Editing a nanobody against a Phytohabitans DUF3562 protein

The target was a DUF3562 domain-containing protein from Phytohabitans, possibly just one domain of it.

Target sequence: MTSEQDRPLIDEELREQFAVDHLKQALTSDFDDHPATEVEQAVEDAREQYADAPVRDFVPNLVERDARDRLKESG

Starting nanobody sequence: QVQLVESGGGLVQAGGSLTLSCVASGRTDSIDDMGWFRQAPGKEREFVAAINLFYGRTNYADSVKGRFTISRDDAKNTVYLQMNSLKPEETAVYYCAAVLVRRSGGRRDRRYYWGQGTQVTVSS

Here is the predicted structure of the unmutated complex.
């Protein structure tokens, strides 16, 4: 029931998703001159760049930098 | 090409506090994130906290939220982990880690660097 493989996978996925959701909210506020859908797409495009990253714990922060860079270039 | 050196580990009673430091040296201008991981005897390495060096965003493992704080020196290249209300199960070797990302077109080349670790022992 509480196998090591099940527990770490569930926690890591939930932590990453919460961090990404929070990031989208923060960036929508920071880039209020962009449609929220454009901000969300920038985050999702950046997530794709790190889909195969071996250390997932860094991914939300790496995504933030790429998403912000994309939004600055498109603005 | 990046070296990470931890310090601040030691022996502390349960409920006590410690601050760990990690100094990065070498070619540090491309470090995106720094963070802390820990490994207890016989267990896998687990994430503790991370901070982005450009925007300051922090992330924590659920088990340490509210008790641990990651921060950075504004002069950069140094991150800290303030650990409060320490528990015996937090006895581990704490490792500093850094990730560098080379952004070239559509490529994201990632490199990870790890420190040697510093022992934290929390006695009951």
């Amino acid at each position: 029931m509480t196998s090591e493989q099940d527990r770490p996978l569930i926690d890591e996925e939930l932590r990453e998703q919460f961090a990404v959701d929070h990031l989208k909210q923060a960036l929508t506020s920071d880039f209020d001159d962009h449609p929220a859908t454009e901000v969300e797409q920038a985050v999702e495009d950046a997530r794709e760049q790190y889909a195969d990253a071996p250390v997932r714990d860094f991914v939300p922060n790496l995504v933030e930098r790429d998403a912000r860079d994309r939004l600055k270039e498109s603005g | 090409q990046v070296q990470l050196v931890e310090s601040g580990g030691g022996l502390v009673q349960a409920g006590g506090s410690l601050t760990l430091s990690c100094v990065a040296s070498g070619r540090t201008d491309s470090i995106d994130d720094m963070g802390w991981f820990r490994q207890a005897p016989g267990k896998e390495r687990e994430f503790v906290a991370a901070i982005n060096l450009f925007y300051g965003r922090t992330n924590y493992a659920d088990s340490v939220k509210g008790r641990f704080t990651i921060s950075r020196d504004d002069a950069k290249n140094t991150v800290y982990l303030q650990m409060n209300s320490l528990k015996p199960e937090e006895t581990a070797v704490y490792y500093c880690a850094a990730v560098l990302v080379r952004r070239s077109g559509g490529r994201r080349d990632r490199r990870y660097y790890w420190g040697q670790g510093t022992q934290v022992t929390v006695s009951s």

The site covered helical target residues, among them Q49, Y50, F58, N61, L62 and R65, and a loop from D52 to V55. The binder met it with all three complementarity-determining regions (CDRs) and some framework. Numbering runs sequentially along each chain and follows no antibody scheme.

All structures and outcomes were computed by modelling and comparing interfaces, and none was measured. Each variant was built on the running best and judged against it.

1. Binding-wise, the N52->L variant was predicted to be impaired. In CDR2, the asparagine had rested against target N61, and leucine reached target E64 and R65 as well. However, binder R57 lost its backbone hydrogen bond to target N61. The contacts did not settle why the broader packing failed to pay off, and the starting design stayed.

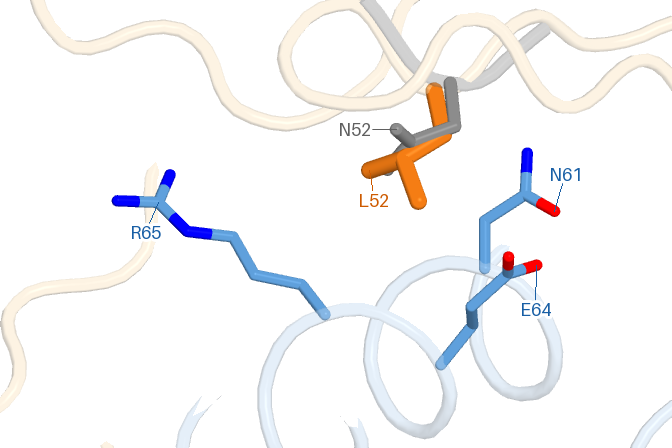
N52->L beside target N61, E64 and R65, with the old side chain gray, the new one orange and target residues blue. Only one of the repeated predictions is pictured each time, with dashes for its possible hydrogen bonds; the description keeps to bonds found in a majority of the models.

2. Honestly, the A50->G mutant looked like a large step backward in the prediction. This CDR2 alanine had set its methyl group against target F58, and with glycine the binder could not be placed reliably. Losing that small hydrophobic contact, loosening the backbone, or both may have been responsible.

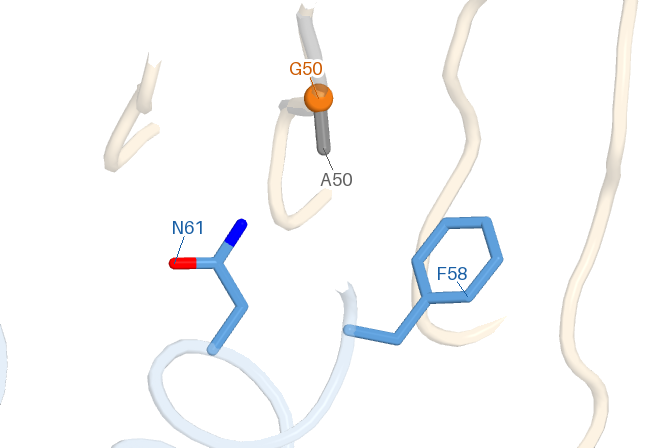
A50->G laid onto the earlier design's pose, with target F58 and N61.

3. The thing to know about R110->L is that it strengthened the predicted interaction. The CDR3 arginine had lain against target Y50 and A53 and formed a salt bridge with target D52. Leucine kept the packing without the bridge, suggesting that a nonpolar side chain suited this patch. Binder G106 and R108 also gained hydrogen bonds to target Q49. The edit was carried forward.

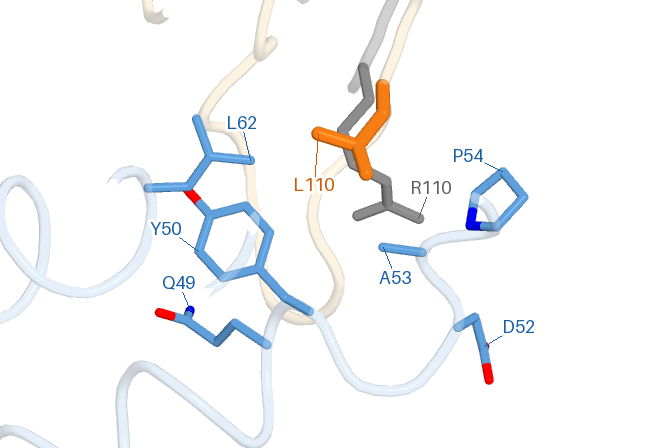
R110->L with target Y50, D52 and A53.

4. Binding-wise, the A50->G/Y112->G variant was predicted to be severely impaired. Binder A50 in CDR2 had touched target F58, while Y112 in CDR3 had covered target P54, V55 and F58. With both side chains removed, no dependable complex emerged. Since A50->G had already been damaging alone, this said little about position 112.

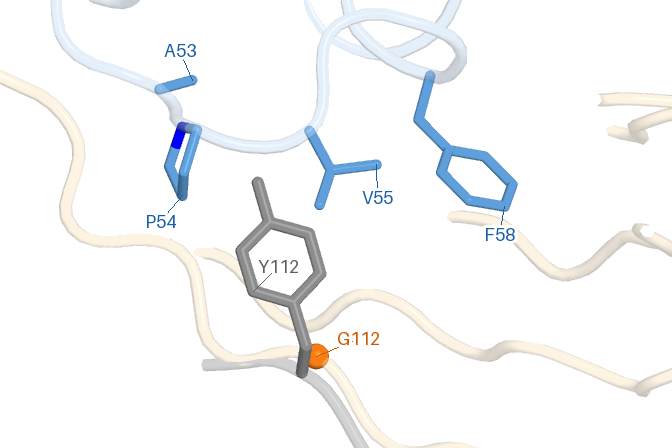
Y112->G with target P54, V55 and F58.

5. Honestly, the G35->Y/R57->K mutant looked like a major setback when modelled. Binder G35 in CDR1 had grazed target F58, and R57 in CDR2 had formed a salt bridge with target E64. The variant had no trustworthy placement. Lysine preserves the charge, so crowding by the bulky tyrosine was a plausible cause, though neither edit was tested alone.

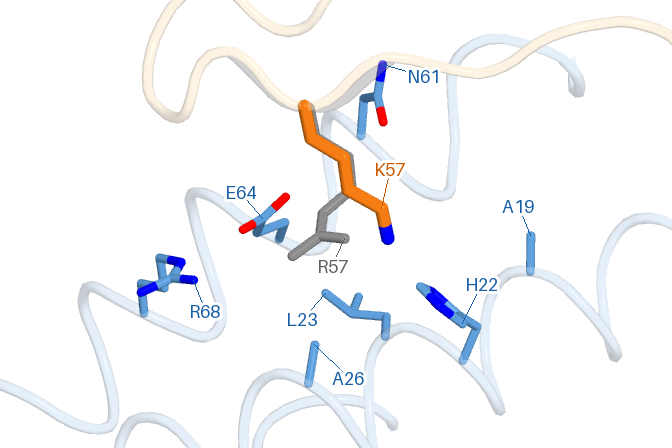
R57->K laid onto the earlier design's pose, with target N61, E64 and R68.

6. The thing to know about G106->T/R108->W is that it left the predicted interaction about the same. In CDR3, threonine lost glycine's backbone hydrogen bond to target Q49. Tryptophan gave up arginine's salt bridge with target D66 but lay against target Q49, Y50 and D66, so its broad ring may have compensated. Neither edit was kept.

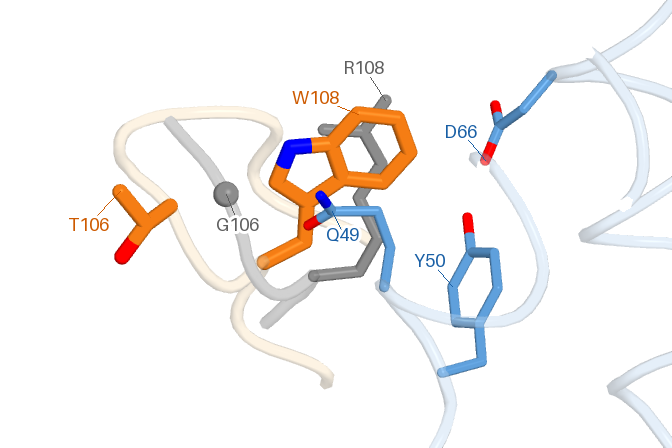
G106->T/R108->W with target Q49, Y50 and D66.

7. Binding-wise, the R103->T/R108->Y/Y112->F variant was computed to be greatly impaired. Both CDR3 arginines had formed salt bridges with target D66, and binder Y112 had covered the target loop. No bound arrangement was predicted with confidence. Removing both positive partners of that aspartate may have been too much, but the three edits could not be separated.

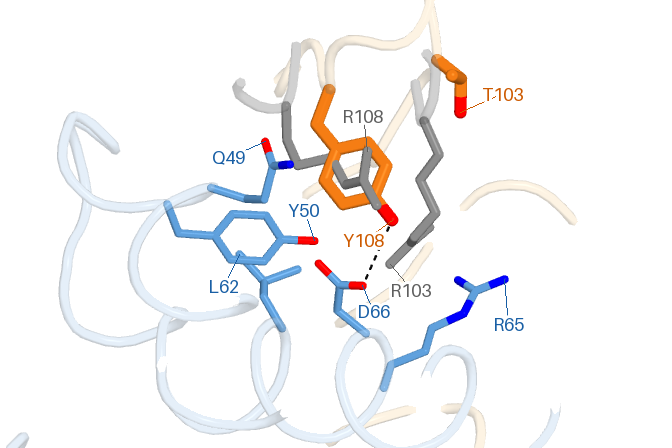
R103->T/R108->Y with target Y50, R65 and D66.

8. Honestly, the R108->F mutant looked like a wash in the prediction. Phenylalanine at this CDR3 position preserved the packing against target Q49 and Y50 and the backbone hydrogen bond with Q49. The salt bridge to target D66 disappeared, which suggested it was dispensable while binder R103 remained. The running best kept its arginine.

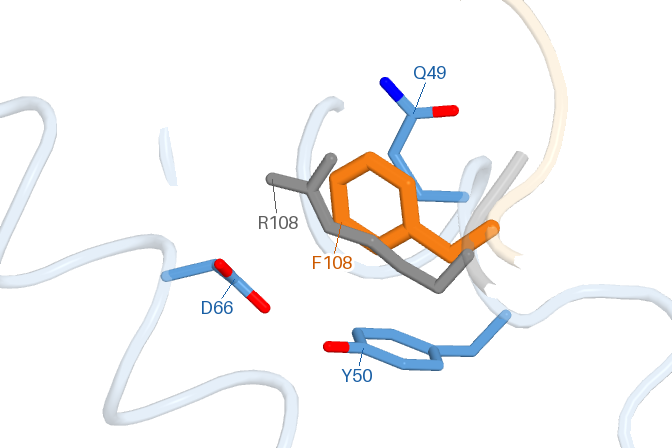
R108->F with target Q49, Y50 and D66.

9. The thing to know about R57->T/R107->Y is that it strengthened the modelled interaction. In CDR2, arginine had paired with target E64 but sat near the positive target R68. Threonine hydrogen-bonded to E64 without that repulsion. In CDR3, tyrosine lost arginine's contacts with target Q49 and D52 and made no lasting new ones. Threonine thus seemed the likelier contributor, though it was not isolated. Both edits were carried forward.

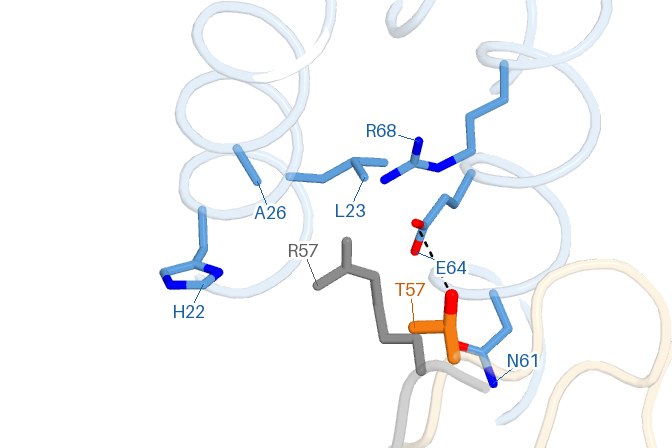
R57->T with target N61, E64 and R68.

10. Binding-wise, the F54->P/Y112->N variant was predicted to be impaired. Proline in CDR2 still touched target R65, as phenylalanine had. Asparagine in CDR3 held only target V55, losing tyrosine's reach to target P54 and F58. A small polar side chain probably covered this hydrophobic patch poorly, although the proline could also have contributed.

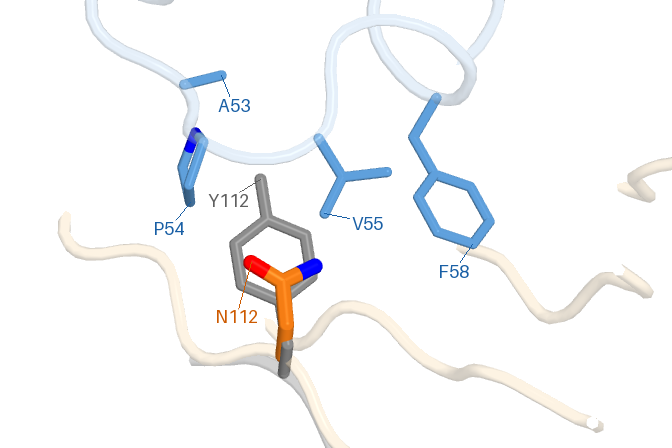
Y112->N with target P54, V55 and F58.

11. Honestly, the S30->G/N52->L/Y107->R mutant looked like an improvement when modelled. Binder position 30 in CDR1 had no stable contact before or after. Leucine in CDR2 again extended from target N61 to E64 and R65. The restored CDR3 arginine regained its salt bridge with target D52 and hydrogen-bonded to target E48 and Q49. Because N52->L alone had hurt earlier, either its new surroundings mattered or its companions outweighed it. All three edits were carried forward.

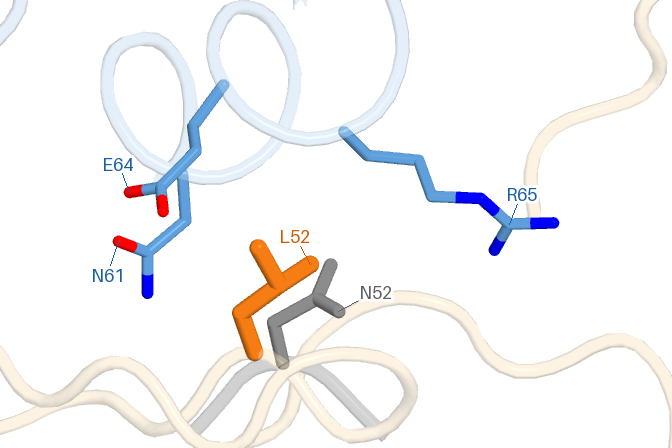
N52->L with target N61, E64 and R65.

12. The thing to know about L52->P/F54->I/L110->F is that it weakened the predicted interaction. In CDR2, proline retained target N61 but lost target E64 and R65, while isoleucine preserved phenylalanine's contact with R65. In CDR3, the new phenylalanine added target P54 to leucine's contacts. Reduced CDR2 packing or backbone strain from proline may have outweighed that gain, but no single edit could be blamed.

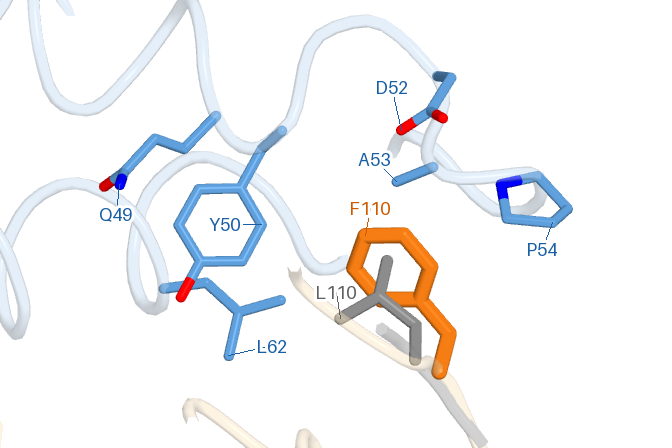
L110->F with target Y50, A53 and P54.

13. Binding-wise, the N59->L/V99->K variant was predicted to be badly impaired. Binder N59 in CDR2 had hydrogen-bonded to target N61, and V99 in CDR3 had nestled against target F58 and L62. The variant found no convincing fit. Leucine's side chain cannot make that hydrogen bond, and lysine would bring a charge into a hydrophobic patch, so either could have been the cause.

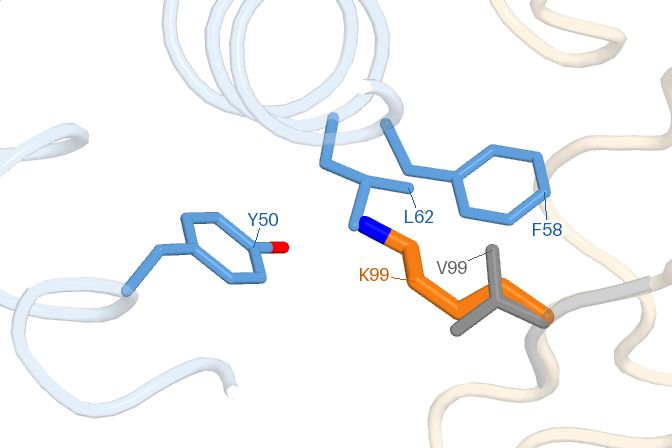
V99->K laid onto the earlier design's pose, with target Y50, F58 and L62.

14. Honestly, the D33->P mutant looked like an improvement in the prediction. The CDR1 aspartate had touched target F58 and N61 and hydrogen-bonded to the latter. Proline dropped the bond, kept the packing and added target L62. Its rigid, nonpolar ring probably suited this surface better than a charge did. Binder D32 also traded its salt bridge with target R65 for a backbone hydrogen bond, and binder Y55 engaged target D69 more fully. The edit was carried forward.

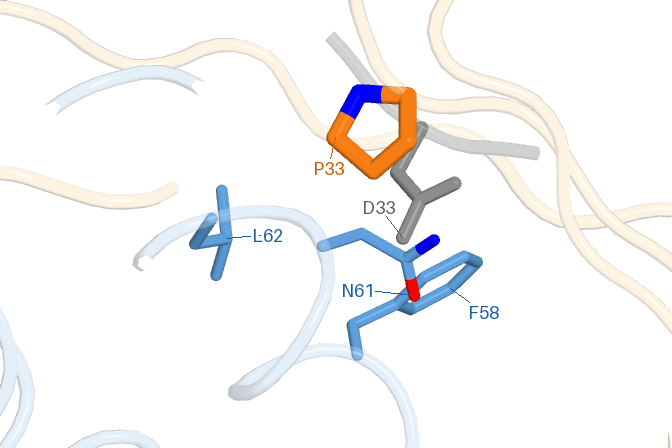
D33->P with target F58, N61 and L62.

15. The thing to know about G106->Y is that it left the computed interaction essentially alone. Glycine and tyrosine at this CDR3 position both merely brushed target Q49. The added ring apparently found little to rest against, and the edit was not kept.

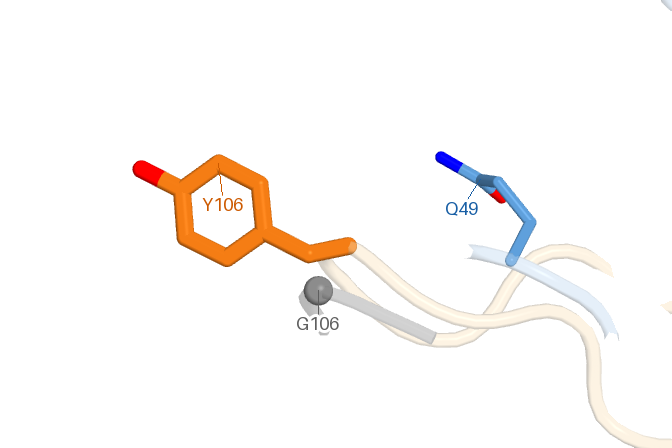
G106->Y with target Q49.

16. Binding-wise, the Y112->I variant was predicted to be impaired. The CDR3 tyrosine had spanned target P54, V55 and F58, whereas isoleucine reached only V55. New contacts from binder L110 to target P54 and L62 did not make up the difference. This single edit suggested that the position needed the reach of a ring as well as hydrophobicity.

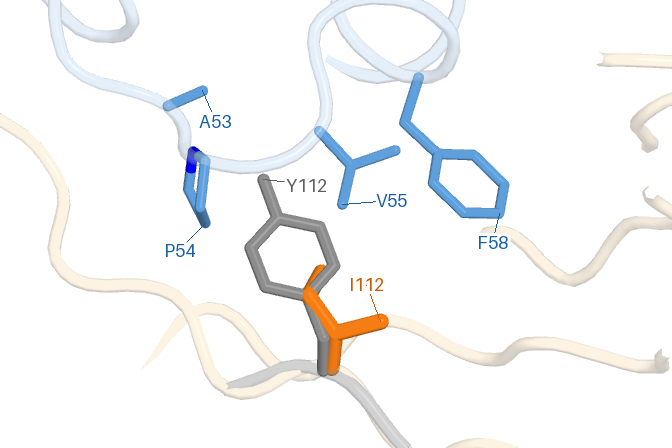
Y112->I with target P54, V55 and F58.

17. Honestly, the G106->T/L110->N mutant looked like a step backward when modelled. In CDR3, position 106 still only skimmed target Q49. Asparagine lost leucine's packing against target Y50 and A53, leaving faint contact with target Y50 and L62. As position 106 had tolerated earlier edits, the polar replacement for leucine was the likelier cause.

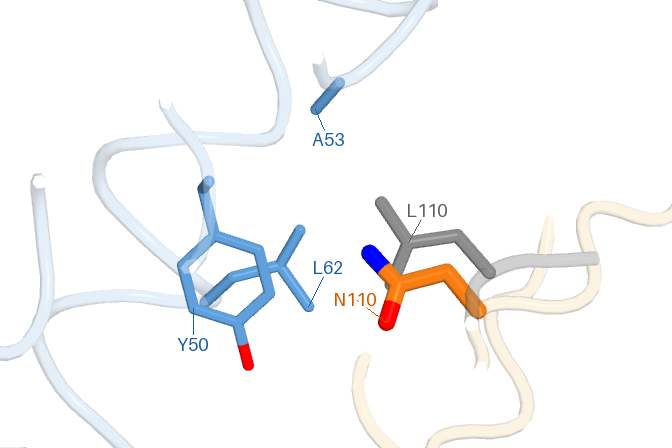
L110->N with target Y50, A53 and L62.

18. The thing to know about G30->H is that it made little difference to the predicted interaction. The CDR1 glycine had only grazed target R65, and histidine made no persistent contact, as might be expected at the edge of an interface. Glycine stayed.

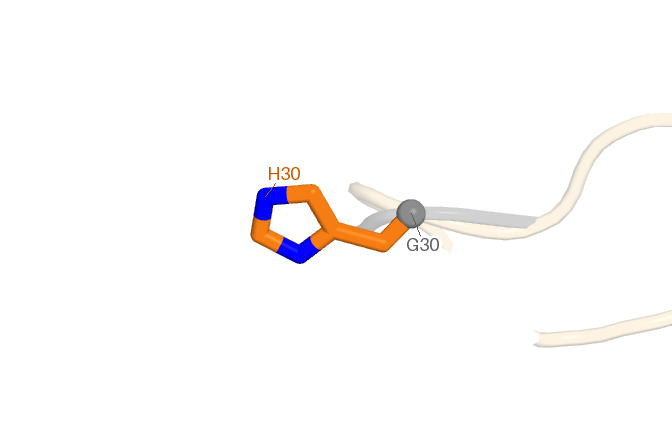
G30->H, with no target residue close enough to be drawn.

19. Binding-wise, the Y55->E/N59->S/Y112->L variant was computed to be severely impaired. The CDR2 tyrosine had lain along target R65, R68, D69 and K72, hydrogen-bonding to D69. Glutamate kept R68 and formed a salt bridge with K72, but put a negative charge near D69. Serine, also in CDR2, preserved the hydrogen bond to target N61, while leucine in CDR3 lost target P54. Repulsion and reduced aromatic packing may have acted together.

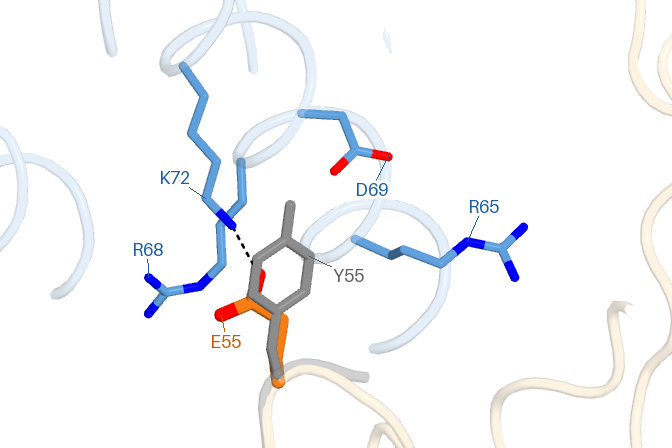
Y55->E with target R65, R68, D69 and K72.

The overall best was variant 14, which differed from the start by S30->G/D33->P/N52->L/R57->T/R110->L. It was predicted to be far better than the starting design, and its interface was modelled with confidence.

Final nanobody sequence: QVQLVESGGGLVQAGGSLTLSCVASGRTDGIDPMGWFRQAPGKEREFVAAILLFYGTTNYADSVKGRFTISRDDAKNTVYLQMNSLKPEETAVYYCAAVLVRRSGGRRDLRYYWGQGTQVTVSS

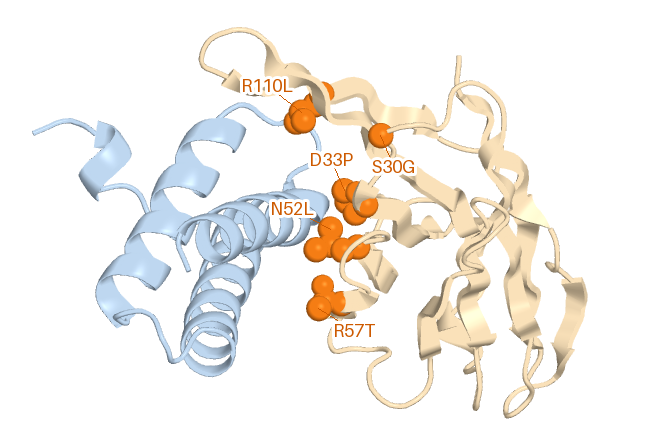
The whole final complex, with the target pale blue, the binder pale orange and side chains that differ from the start as orange spheres.

Against this target, the predictions favored close nonpolar cover for target F58 and its neighbors, supplied by binder P33, F37, A50, A97, V99 and Y112. On the binder, proline was preferred to aspartate at 33, alanine to glycine at 50, and tyrosine to isoleucine at 112. Leucine at 110 suited target Y50 and A53.

Along the more polar stretch of helix, the favored design used uncharged hydrogen-bonding side chains: binder N59 for target N61, binder T57 for target E64, and binder Y55 for target D69. Binder L52 packed nearby, though its own value remained uncertain. Binder positions 30, 106 and 108 tolerated some change.

The predictions argued against shrinking binder residues 50 or 112. Less directly, from combined edits, they also disfavored bulk at binder position 35, a charge at 99, a polar side chain at 110, an acid beside target D69, and removing both arginines that had paired with target D66.